Interviewer: What chemical problem does this site pose? The target surface mixes oily side chains with charges of both signs, so a binder has to bury grease without stranding a charge. The target is an ABM domain-containing protein from Thermotogae, and the binder is a nanobody.

Target sequence: MYVAVMRYHFREESLERACRIWKEAVLERATGREGFIRAFIMTANGGKALAVGMWEDKRYADEFMKTGVFKELLSDFTDMMVANPEHEAYEMKFSSEKY
Starting nanobody sequence: QVQLQESGGGLVQAGGSLRLSCAASGNISGIITMGWYRQAPGKERELVASITRRGVEIYADSVKGRFTISRDNAKNTVYLQMNSLKPEDTAVYYCAAKELVGANPDYGTFDIKLYWGQGTQVTVSS

Predicted starting complex, target first:
Amino acid sequence: MYVAVMRYHFREESLERACRIWKEAVLERATGREGFIRAFIMTANGGKALAVGMWEDKRYADEFMKTGVFKELLSDFTDMMVANPEHEAYEMKFSSEKY
Amino acid sequence: QVQLQESGGGLVQAGGSLRLSCAASGNISGIITMGWYRQAPGKERELVASITRRGVEIYADSVKGRFTISRDNAKNTVYLQMNSLKPEDTAVYYCAAKELVGANPDYGTFDIKLYWGQGTQVTVSS
């Protein structure tokens, strides 16, 4: 299982709106795609957000990213962020949920 | 390279309206956001309003409900409709564009390059 993580640094006043934009751009477009498992975004104090996408395989995540979703999010977020986001990828080793 | 052409500034009485225009030209394919900043004497330049490629609008709290940003994609032009103007709105207004450079489909390296217009004076008399 391939897990993509994006760490965002939003202005505090923009955090709620940024999460709604992410929901519309990512959740609505990824749901139902081949190899998609689930996605979610989490927030913390200080404008912090952590967006997570889970895929059966990296190939499916790469195909979704080729649709240009990341560039669209950057366009929408450009005046909402205080720093560039950081991207990391992981392989799921163990989970309490069956997937 | 991106060029920004501004127009529409001037002198207006309080309560009046002005409409600013900014046209972008040159290599504009990488422009992701256009908007307006302003700078009053002795103050820092501040964001007034911006609009993204997908039409996401952002306004400073001080102008919400009075100013409206809009865009004509065919002309690569943004407009700032300024209504109910106050003396506190007096400033030099700058058009700005943000270009996404070095963007990488795999989340690699990217940067934001900022372009400025020459500025246009808006003066609101009491």
């Amino acid at each position: 299982m391939y897990v993509a993580v994006m760490r965002y640094h939003f202005r505090e006043e923009s955090l709620e709106r940024a999460c709604r934009i992410w929901k519309e751009a990512v959740l609505e477009r990824a749901t139902g795609r081949e190899g998609f498992i689930r996605a979610f975004i989490m927030t913390a104090n200080g404008g912090k957000a952590l967006a997570v996408g889970m895929w059966e395989d990296k190939r499916y995540a790469d195909e979704f990213m080729k649709t240009g979703v990341f560039k669209e999010l950057l366009s929408d977020f450009t005046d909402m962020m205080v720093a560039n986001p950081e991207h990391e990828a992981y392989e799921m080793k163990f989970s309490s949920e069956k997937y | 390279q991106v060029q920004l052409q501004e127009s529409g500034g001037g002198l207006v009485q309080a309560g009046g309206s002005l409409r600013l225009s900014c046209a972008a030209s040159g290599n504009i394919s990488g422009i992701i956001t256009m908007g307006w900043y302003r700078q009053a004497p002795g103050k820092e330049r501040e964001l007034v309003a911006s609009i993204t490629r997908r039409g996401v609008e952002i306004y400073a709290d001080s102008v919400k409900g009075r100013f409206t940003i809009s865009r004509d994609n065919a002309k690569n032009t943004v407009y700032l409709q300024m209504n109910s103007l106050k003396p506190e709105d007096t400033a030099v207004y700058y058009c700005a564009a943000k270009e996404l450079v070095g963007a990488n489909p795999d989340y690699g390296t990217f940067d934001i390059k900022l372009y400025w217009g020459q500025g246009t004076q808006v003066t609101v008399s009491s």

Designer: The oily part of the target includes Met6, Met65, Phe70 and Leu74. Around it lie Lys58, Lys71 and Arg17, which are positive, and Asp62, Glu72, Asp76 and Asp79, which are negative. The nanobody, numbered straight along its chain, meets this surface mostly with its three CDR loops. Every structure and every ranking here is a computed estimate of interface quality, and no experiment stands behind any of it.

Interviewer: The first variant has two replacements in the nanobody: threonine in place of Glu57 and serine in place of Pro105. What do the old residues do?

Designer: Glu57, in CDR2, uses its backbone to hydrogen-bond target Arg17. Pro105, in CDR3, only grazes target Met65. Predicted affinity is essentially unchanged, so the parent sequence stays as it is. Thr57 keeps the backbone bond to Arg17, while Ser105 finds no lasting partner. The likely reason is that a bond made by the backbone can survive a change of side chain.

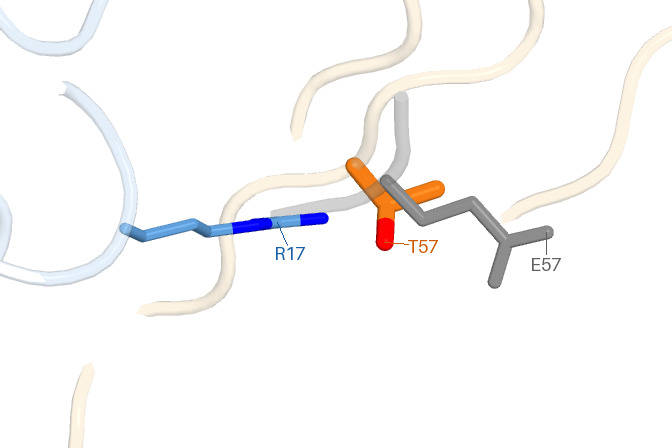
Threonine in place of nanobody Glu57, with the old side chain in gray, the new one in orange and target Arg17 in blue. These views use one predicted model apiece and draw its polar contacts as dashes; the discussion ignores those that don't recur across predictions.

Interviewer: Next come phenylalanine in place of Ile32 and lysine in place of Leu100. Where do those two sit?

Designer: Ile32 is in CDR1, where it packs against target Ser75 and hydrogen-bonds it through its backbone. Leu100 is in CDR3 and lies against target Lys71 and Leu74. The pair is predicted to destabilize the complex strongly, and the parent sequence is kept. The model offers no pose it trusts, so there are no new contacts to read. One plausible factor is that Lys100 would bring a positive charge towards Lys71, but the two replacements can't be separated.

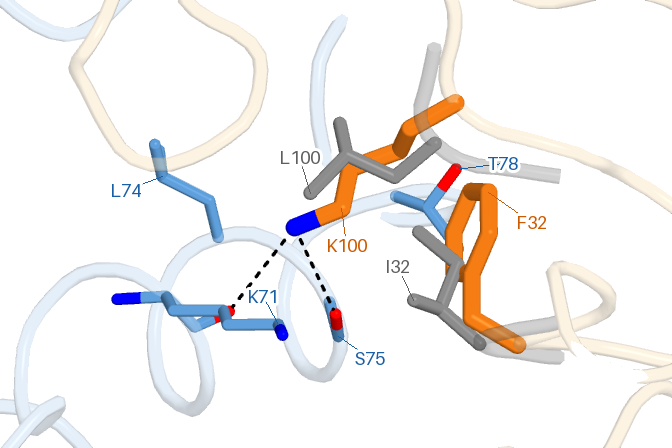
Phenylalanine in place of nanobody Ile32 and lysine in place of Leu100, near target Lys71, Leu74, Ser75 and Thr78.

Interviewer: Then leucine in place of Tyr107, together with asparagine in place of Phe110.

Designer: Both old residues are CDR3 aromatics. Tyr107 packs against target Met6, Met65, Phe70 and His87, and Phe110 covers target Phe70, Leu74, Asn84 and Pro85. Predicted affinity decreases, and the parent sequence carries on unchanged. Again the modelled pose is too uncertain to show what replaces those contacts. The pair removes two aromatic rings and puts a polar side chain at 110, which probably suits an oily surface less well. How much each replacement contributes is unknown.

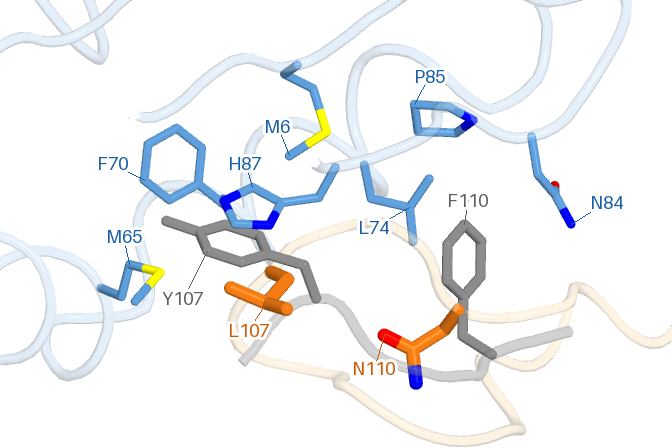
Leucine in place of nanobody Tyr107 and asparagine in place of Phe110, near target Met6, Met65, Phe70, Leu74, Asn84, Pro85 and His87.

Interviewer: What about serine in place of Lys98, with tryptophan in place of Tyr107?

Designer: Lys98, in CDR3, packs on target Thr78 and forms a salt bridge with target Asp79. Tyr107 has the same four neighbors as before: Met6, Met65, Phe70 and His87. This variant is predicted to destabilize the complex, so neither replacement is adopted. No reliable pose emerges. Serine has no charge to offer Asp79, which may account for part of the loss, though the larger ring at 107 could matter too.

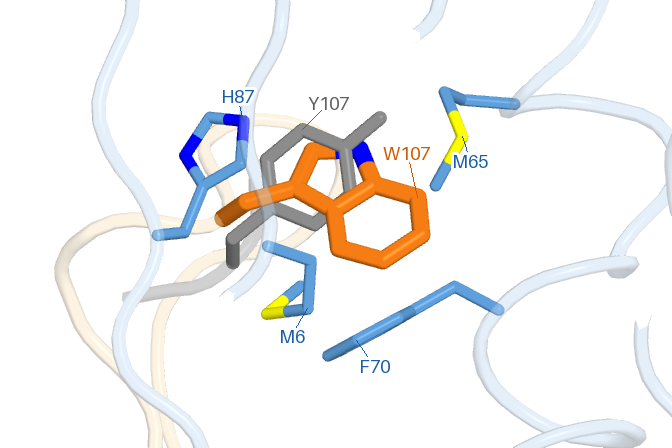
Tryptophan in place of nanobody Tyr107, near target Met6, Met65, Phe70 and His87.

Interviewer: Position 107 comes up again, now with arginine in place of Tyr107, alongside valine in place of Ile58.

Designer: Ile58, in CDR2, packs on target Asp79 and Met80, and Tyr107 still holds its oily cluster. Predicted affinity increases, and both replacements enter the parent sequence. Val58 keeps the contacts of Ile58, but Arg107 settles against nothing on the target. Elsewhere, nanobody Arg54 gains a salt bridge with target Glu72 while coming near the like charge of target Arg29, and Pro105 now packs on target Phe70. The contacts don't show clearly why losing the tyrosine's packing is tolerated, and the gain belongs to the pair.

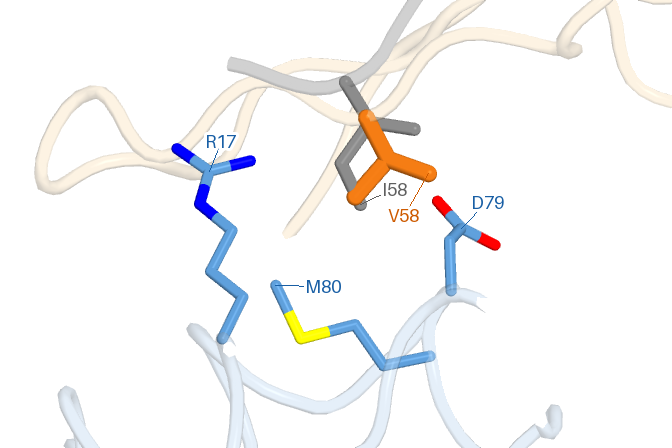
Valine in place of nanobody Ile58, near target Arg17, Asp79 and Met80.

Interviewer: With Val58 and Arg107 in place, consider a single replacement, tyrosine in place of Phe110.

Designer: In this parent sequence, Phe110 packs on target Leu74 and Pro85. Predicted affinity barely moves, and Phe110 stays. Tyr110 lies against Leu74 and Pro85 as well as target Met81 and Asn84, and nanobody Arg54 is no longer close to target Arg29. Tyrosine keeps the aromatic ring, which probably explains why so little changes.

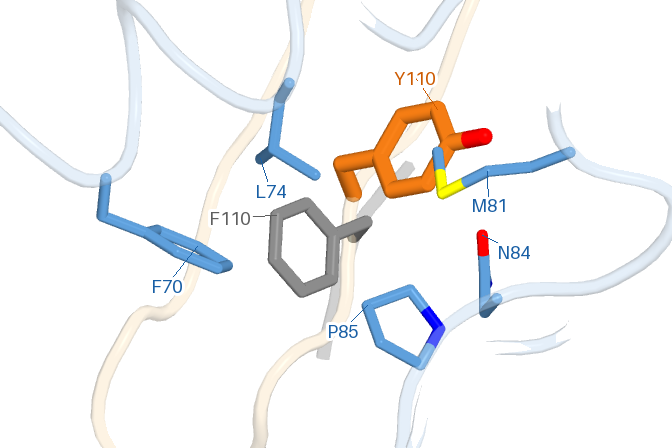
Tyrosine in place of nanobody Phe110, near target Phe70, Leu74, Met81, Asn84 and Pro85.

Interviewer: Now serine in place of Thr33, combined with glutamate in place of Gly108.

Designer: Thr33, in CDR1, lightly touches target Ser75, Thr78 and Asp79. Gly108, in CDR3, is just within reach of target Pro85 and His87. The result is a tie in the predictions, so the parent sequence doesn't change. Ser33 gains a hydrogen bond to Asp79, Glu108 both bonds to and packs on His87, and nanobody Ile32 reaches target Thr78. Against that, nanobody Leu47 loses its packing on Asp79 and Thr52 its hydrogen bond to target Asp76. Gains and losses may roughly cancel.

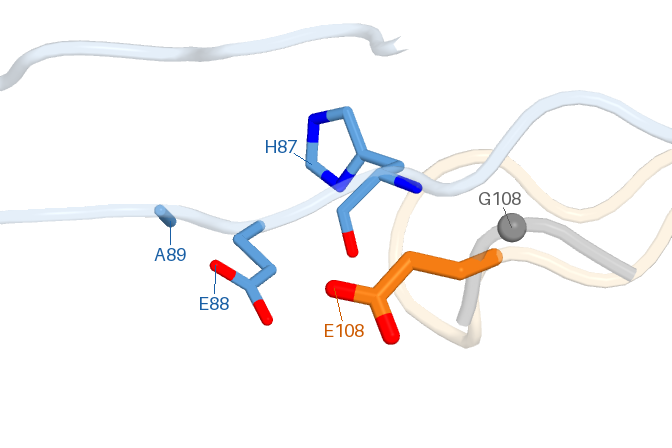
Glutamate in place of nanobody Gly108, near target His87, Glu88 and Ala89.

Interviewer: And leucine in place of Ala103?

Designer: Ala103 is a small CDR3 residue that just reaches target Phe70. This variant is predicted neither to stabilize nor to destabilize the complex noticeably, and alanine is retained. Leu103 does pack on Phe70 and target Lys71, but nanobody Thr52 loses its hydrogen bond to target Asp76. The added oily contact is perhaps offset by that lost polar one.

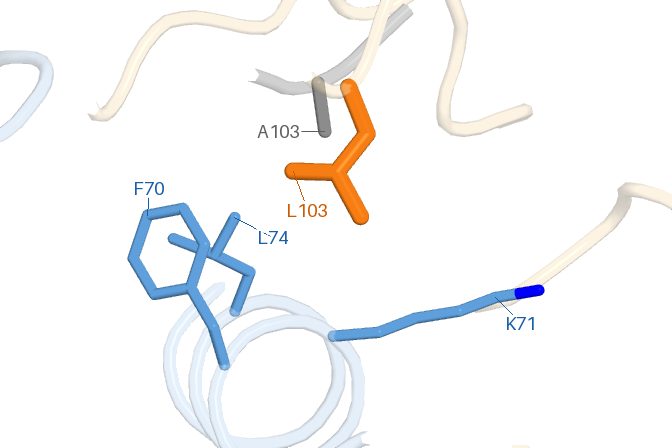
Leucine in place of nanobody Ala103, near target Phe70, Lys71 and Leu74.

Interviewer: Serine in place of Thr33 returns, this time alone.

Designer: The old threonine has the same light contacts with target Ser75, Thr78 and Asp79. On its own, the replacement is predicted to stabilize the complex, and Ser33 joins the parent sequence. It hydrogen-bonds Asp79, and nanobody Ile32 again packs on Thr78. The same losses at Leu47 and Thr52 appear as when Glu108 was present. The new polar contact with an acidic residue is a likely contributor, and the comparison suggests that Glu108 was holding the earlier pair back.

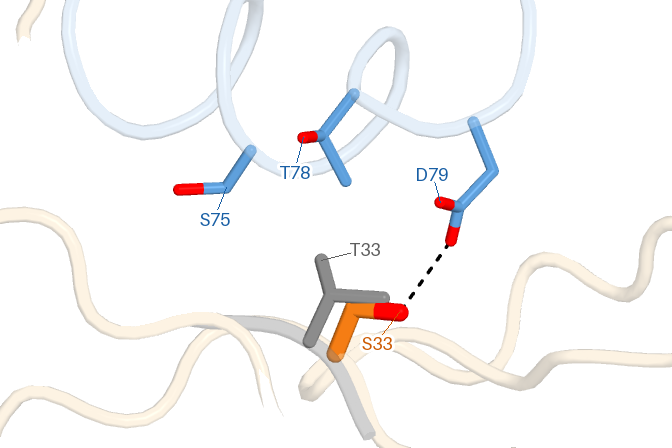
Serine in place of nanobody Thr33, near target Ser75, Thr78 and Asp79.

Interviewer: From that parent sequence, take histidine in place of Ile32 and glutamine in place of Phe110.

Designer: Ile32 now packs on target Ser75 and Thr78, and Phe110 on target Leu74, Met81, Asn84 and Pro85. Predicted affinity decreases sharply, and both old residues stay. His32 merely brushes Ser75. Gln110 packs on Leu74 and its side chain bonds to that residue's backbone, while its own backbone bonds to Asn84, but the packing on Met81 and Pro85 is gone. Nanobody Asp106 also loses its salt bridge with target Lys58. Exchanging two oily side chains for polar ones probably costs more than the new hydrogen bonds return, though the shares can't be divided.

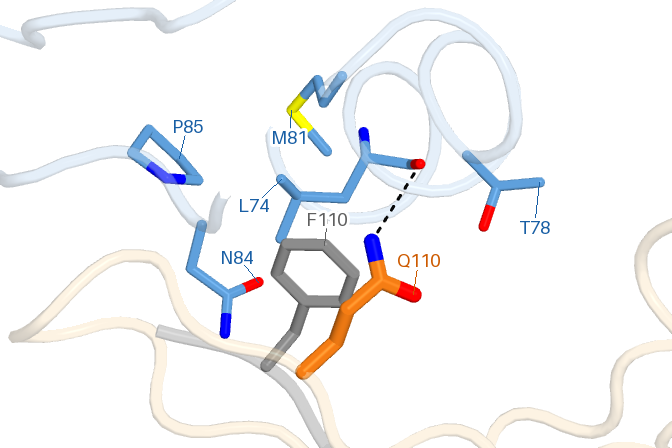
Glutamine in place of nanobody Phe110, near target Leu74, Thr78, Met81, Asn84 and Pro85.

Interviewer: The next pair is serine in place of Val58 and isoleucine in place of Gly108.

Designer: Val58 packs on target Asp79 and Met80. Gly108 makes only faint contact with target Met6, Phe70, Pro85 and His87. Together the replacements are predicted to destabilize the complex by a wide margin, so the parent sequence remains. Ser58 hardly reaches Arg17 and Asp79, whereas Ile108 does pack on Met6 and His87. The salt bridge between nanobody Asp106 and target Lys58 disappears, as does the packing of nanobody Ser50 on Asp79. Serine is smaller and more polar than valine, which fits the lost packing at 58, but Ile108 may also be disruptive.

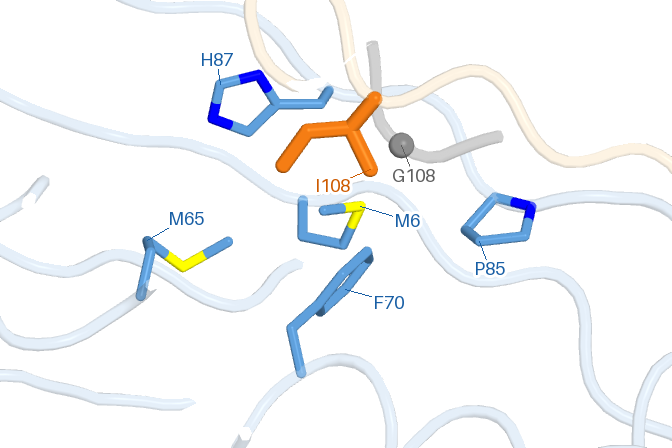
Isoleucine in place of nanobody Gly108, near target Met6, Met65, Phe70, Pro85 and His87.

Interviewer: What if glutamine stands in place of Lys98, with nothing else altered?

Designer: Lys98 does several jobs: it packs on target Thr78, its side chain bonds to that residue's backbone, and it forms the salt bridge with target Asp79. Predicted affinity decreases, and lysine is kept. Gln98 still hydrogen-bonds both Thr78 and Asp79, and nanobody Leu47 regains its packing on Asp79. What glutamine lacks is the positive charge, the likeliest reason for the drop.

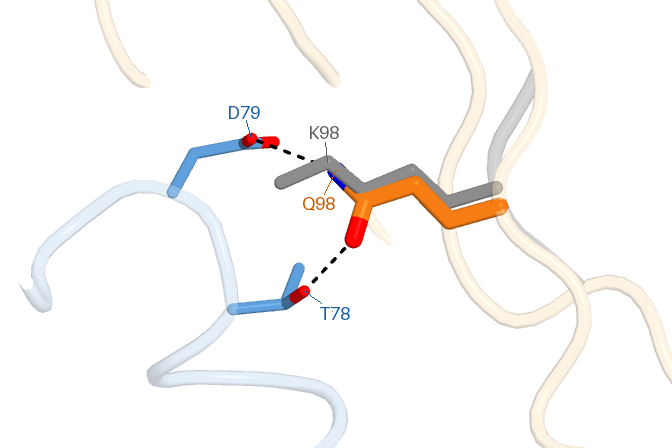
Glutamine in place of nanobody Lys98, near target Thr78 and Asp79.

Interviewer: Next, phenylalanine in place of Ala103 with arginine in place of Asp106, which reverses a charge.

Designer: Ala103 barely meets target Phe70. Asp106, also in CDR3, pairs with target Lys58, sits near the like charge of target Asp62, and hydrogen-bonds target His87 through its backbone. The variant is predicted to stabilize the complex, and both replacements are carried forward. Phe103 packs on Phe70, Lys71 and Leu74. Arg106 swaps partners: it forms a salt bridge with Asp62, packs on His87, and now has Lys58 as its like-charged neighbor. Added oily contact at 103 probably helps, but the pair doesn't show which replacement matters more.

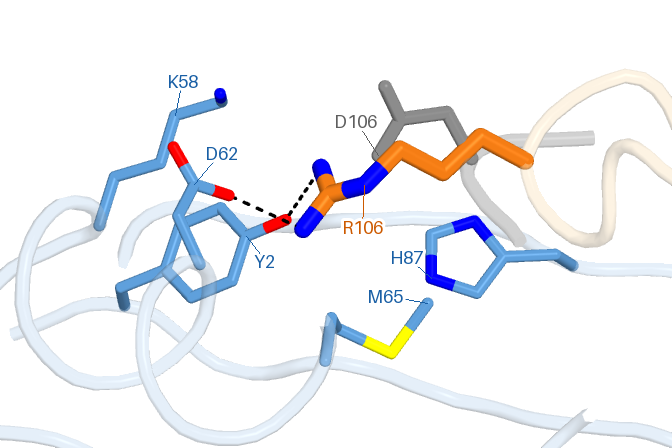
Arginine in place of nanobody Asp106, near target Tyr2, Lys58, Asp62, Met65 and His87.

Interviewer: With Phe103 and Arg106 included, try leucine in place of Gly108 and arginine in place of Thr109.

Designer: Gly108 lightly touches target Asn84 and Pro85, and Thr109 has no lasting target contact. Predicted affinity decreases, and neither replacement is taken up. Leu108 packs on target Met6, Met65, Phe70 and His87, yet Arg109 only skims Leu74 and Asn84. Meanwhile nanobody Phe103 loses Phe70, Lys98 loses its packing on Thr78, and Thr52 loses its bond to Asp76. The bulkier side chain at 108 may gain its contacts at the expense of its neighbors.

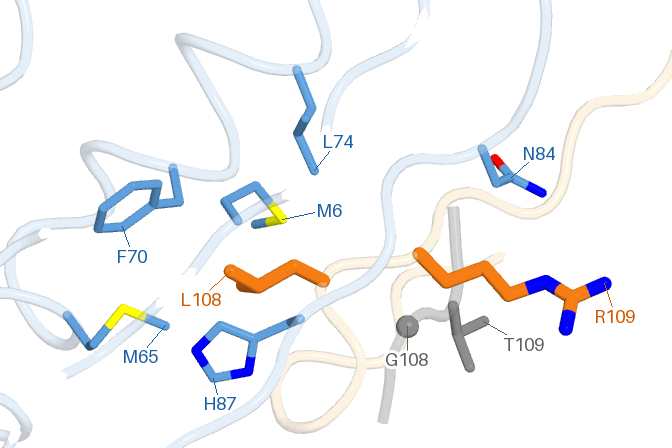
Leucine in place of nanobody Gly108 and arginine in place of Thr109, near target Met6, Met65, Phe70, Leu74, Asn84 and His87, with the old binder laid onto the new pose.

Interviewer: Now a small trim in CDR2: alanine in place of Val56.

Designer: Val56 packs on target Ile21 and Asp76. Trimming it is predicted to destabilize the complex, so valine stays. Ala56 keeps only loose contact with Ile21 and Asp76, along with Arg17 and Met80. Its smaller side chain probably fills the space less well.

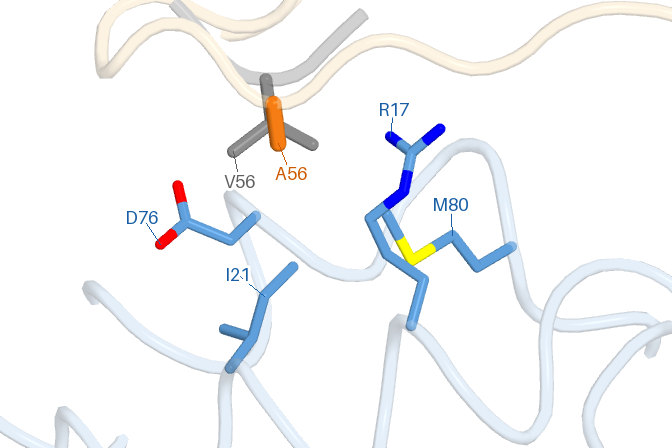
Alanine in place of nanobody Val56, near target Arg17, Ile21, Asp76 and Met80.

Interviewer: And threonine in place of Glu57, paired with arginine in place of Thr109?

Designer: Glu57 still holds target Arg17 through its backbone, and Thr109 still has no firm partner. The predictions put this variant level with the parent sequence, which therefore stands. Thr57 preserves the backbone bond, and Arg109 finds no steady contact. Neither side chain seems to carry much of the interface.

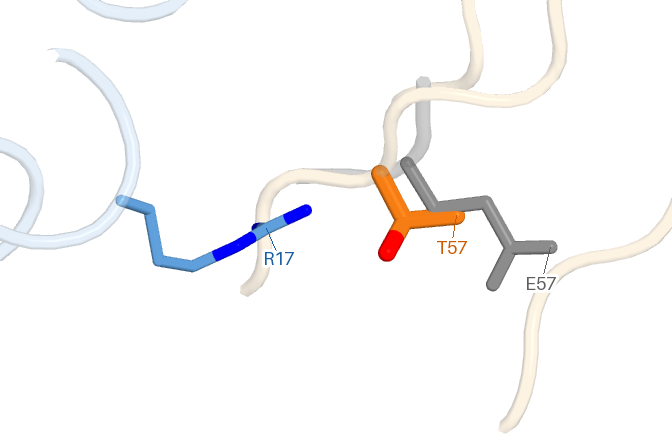
Threonine in place of nanobody Glu57, near target Arg17.

Interviewer: Which sequence ends up as the overall best?

Designer: It is the parent sequence with Ser33, Val58, Phe103, Arg106 and Arg107. Its predicted affinity is far higher than the starting design's, though the modelled interface earns only moderate confidence.

Final nanobody sequence: QVQLQESGGGLVQAGGSLRLSCAASGNISGIISMGWYRQAPGKERELVASITRRGVEVYADSVKGRFTISRDNAKNTVYLQMNSLKPEDTAVYYCAAKELVGFNPRRGTFDIKLYWGQGTQVTVSS

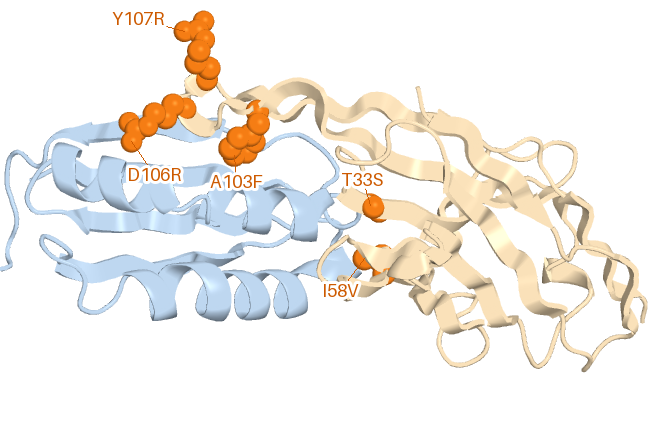
The whole final complex, with the target in pale blue, the nanobody in pale orange and the side chains that differ from the start as orange spheres.

Interviewer: So what does this target want from a binder?

Designer: The predictions favor a positive side chain at 98, facing Asp79: glutamine alone loses ground there despite its hydrogen bonds. They favor valine over alanine at 56, against Ile21 and Asp76, and a small hydroxyl residue, serine, at 33, beside Asp79. At 110 an aromatic ring suits Leu74 and its neighbors, with phenylalanine and tyrosine about equal; asparagine and glutamine appear only in losing pairs.

Other lessons are more tentative. Oily residues look sensible at 32, 58 and 100, since polar or charged substitutes there occur only in pairs that lose badly, but phenylalanine at 32 shares that fate. Phenylalanine at 103 and arginine at 106 gain together, while leucine at 103 alone changes nothing. Arginine at 107 arrives in a winning pair without touching the target, so its role is unexplained. Glycine is the safest choice at 108, where no larger side chain tried brings a gain. Positions 57 and 109 appear tolerant. Above all, avoid giving up oily packing or the charge facing Asp79 for a few extra hydrogen bonds, and don't assume that more contacts mean stronger predicted binding.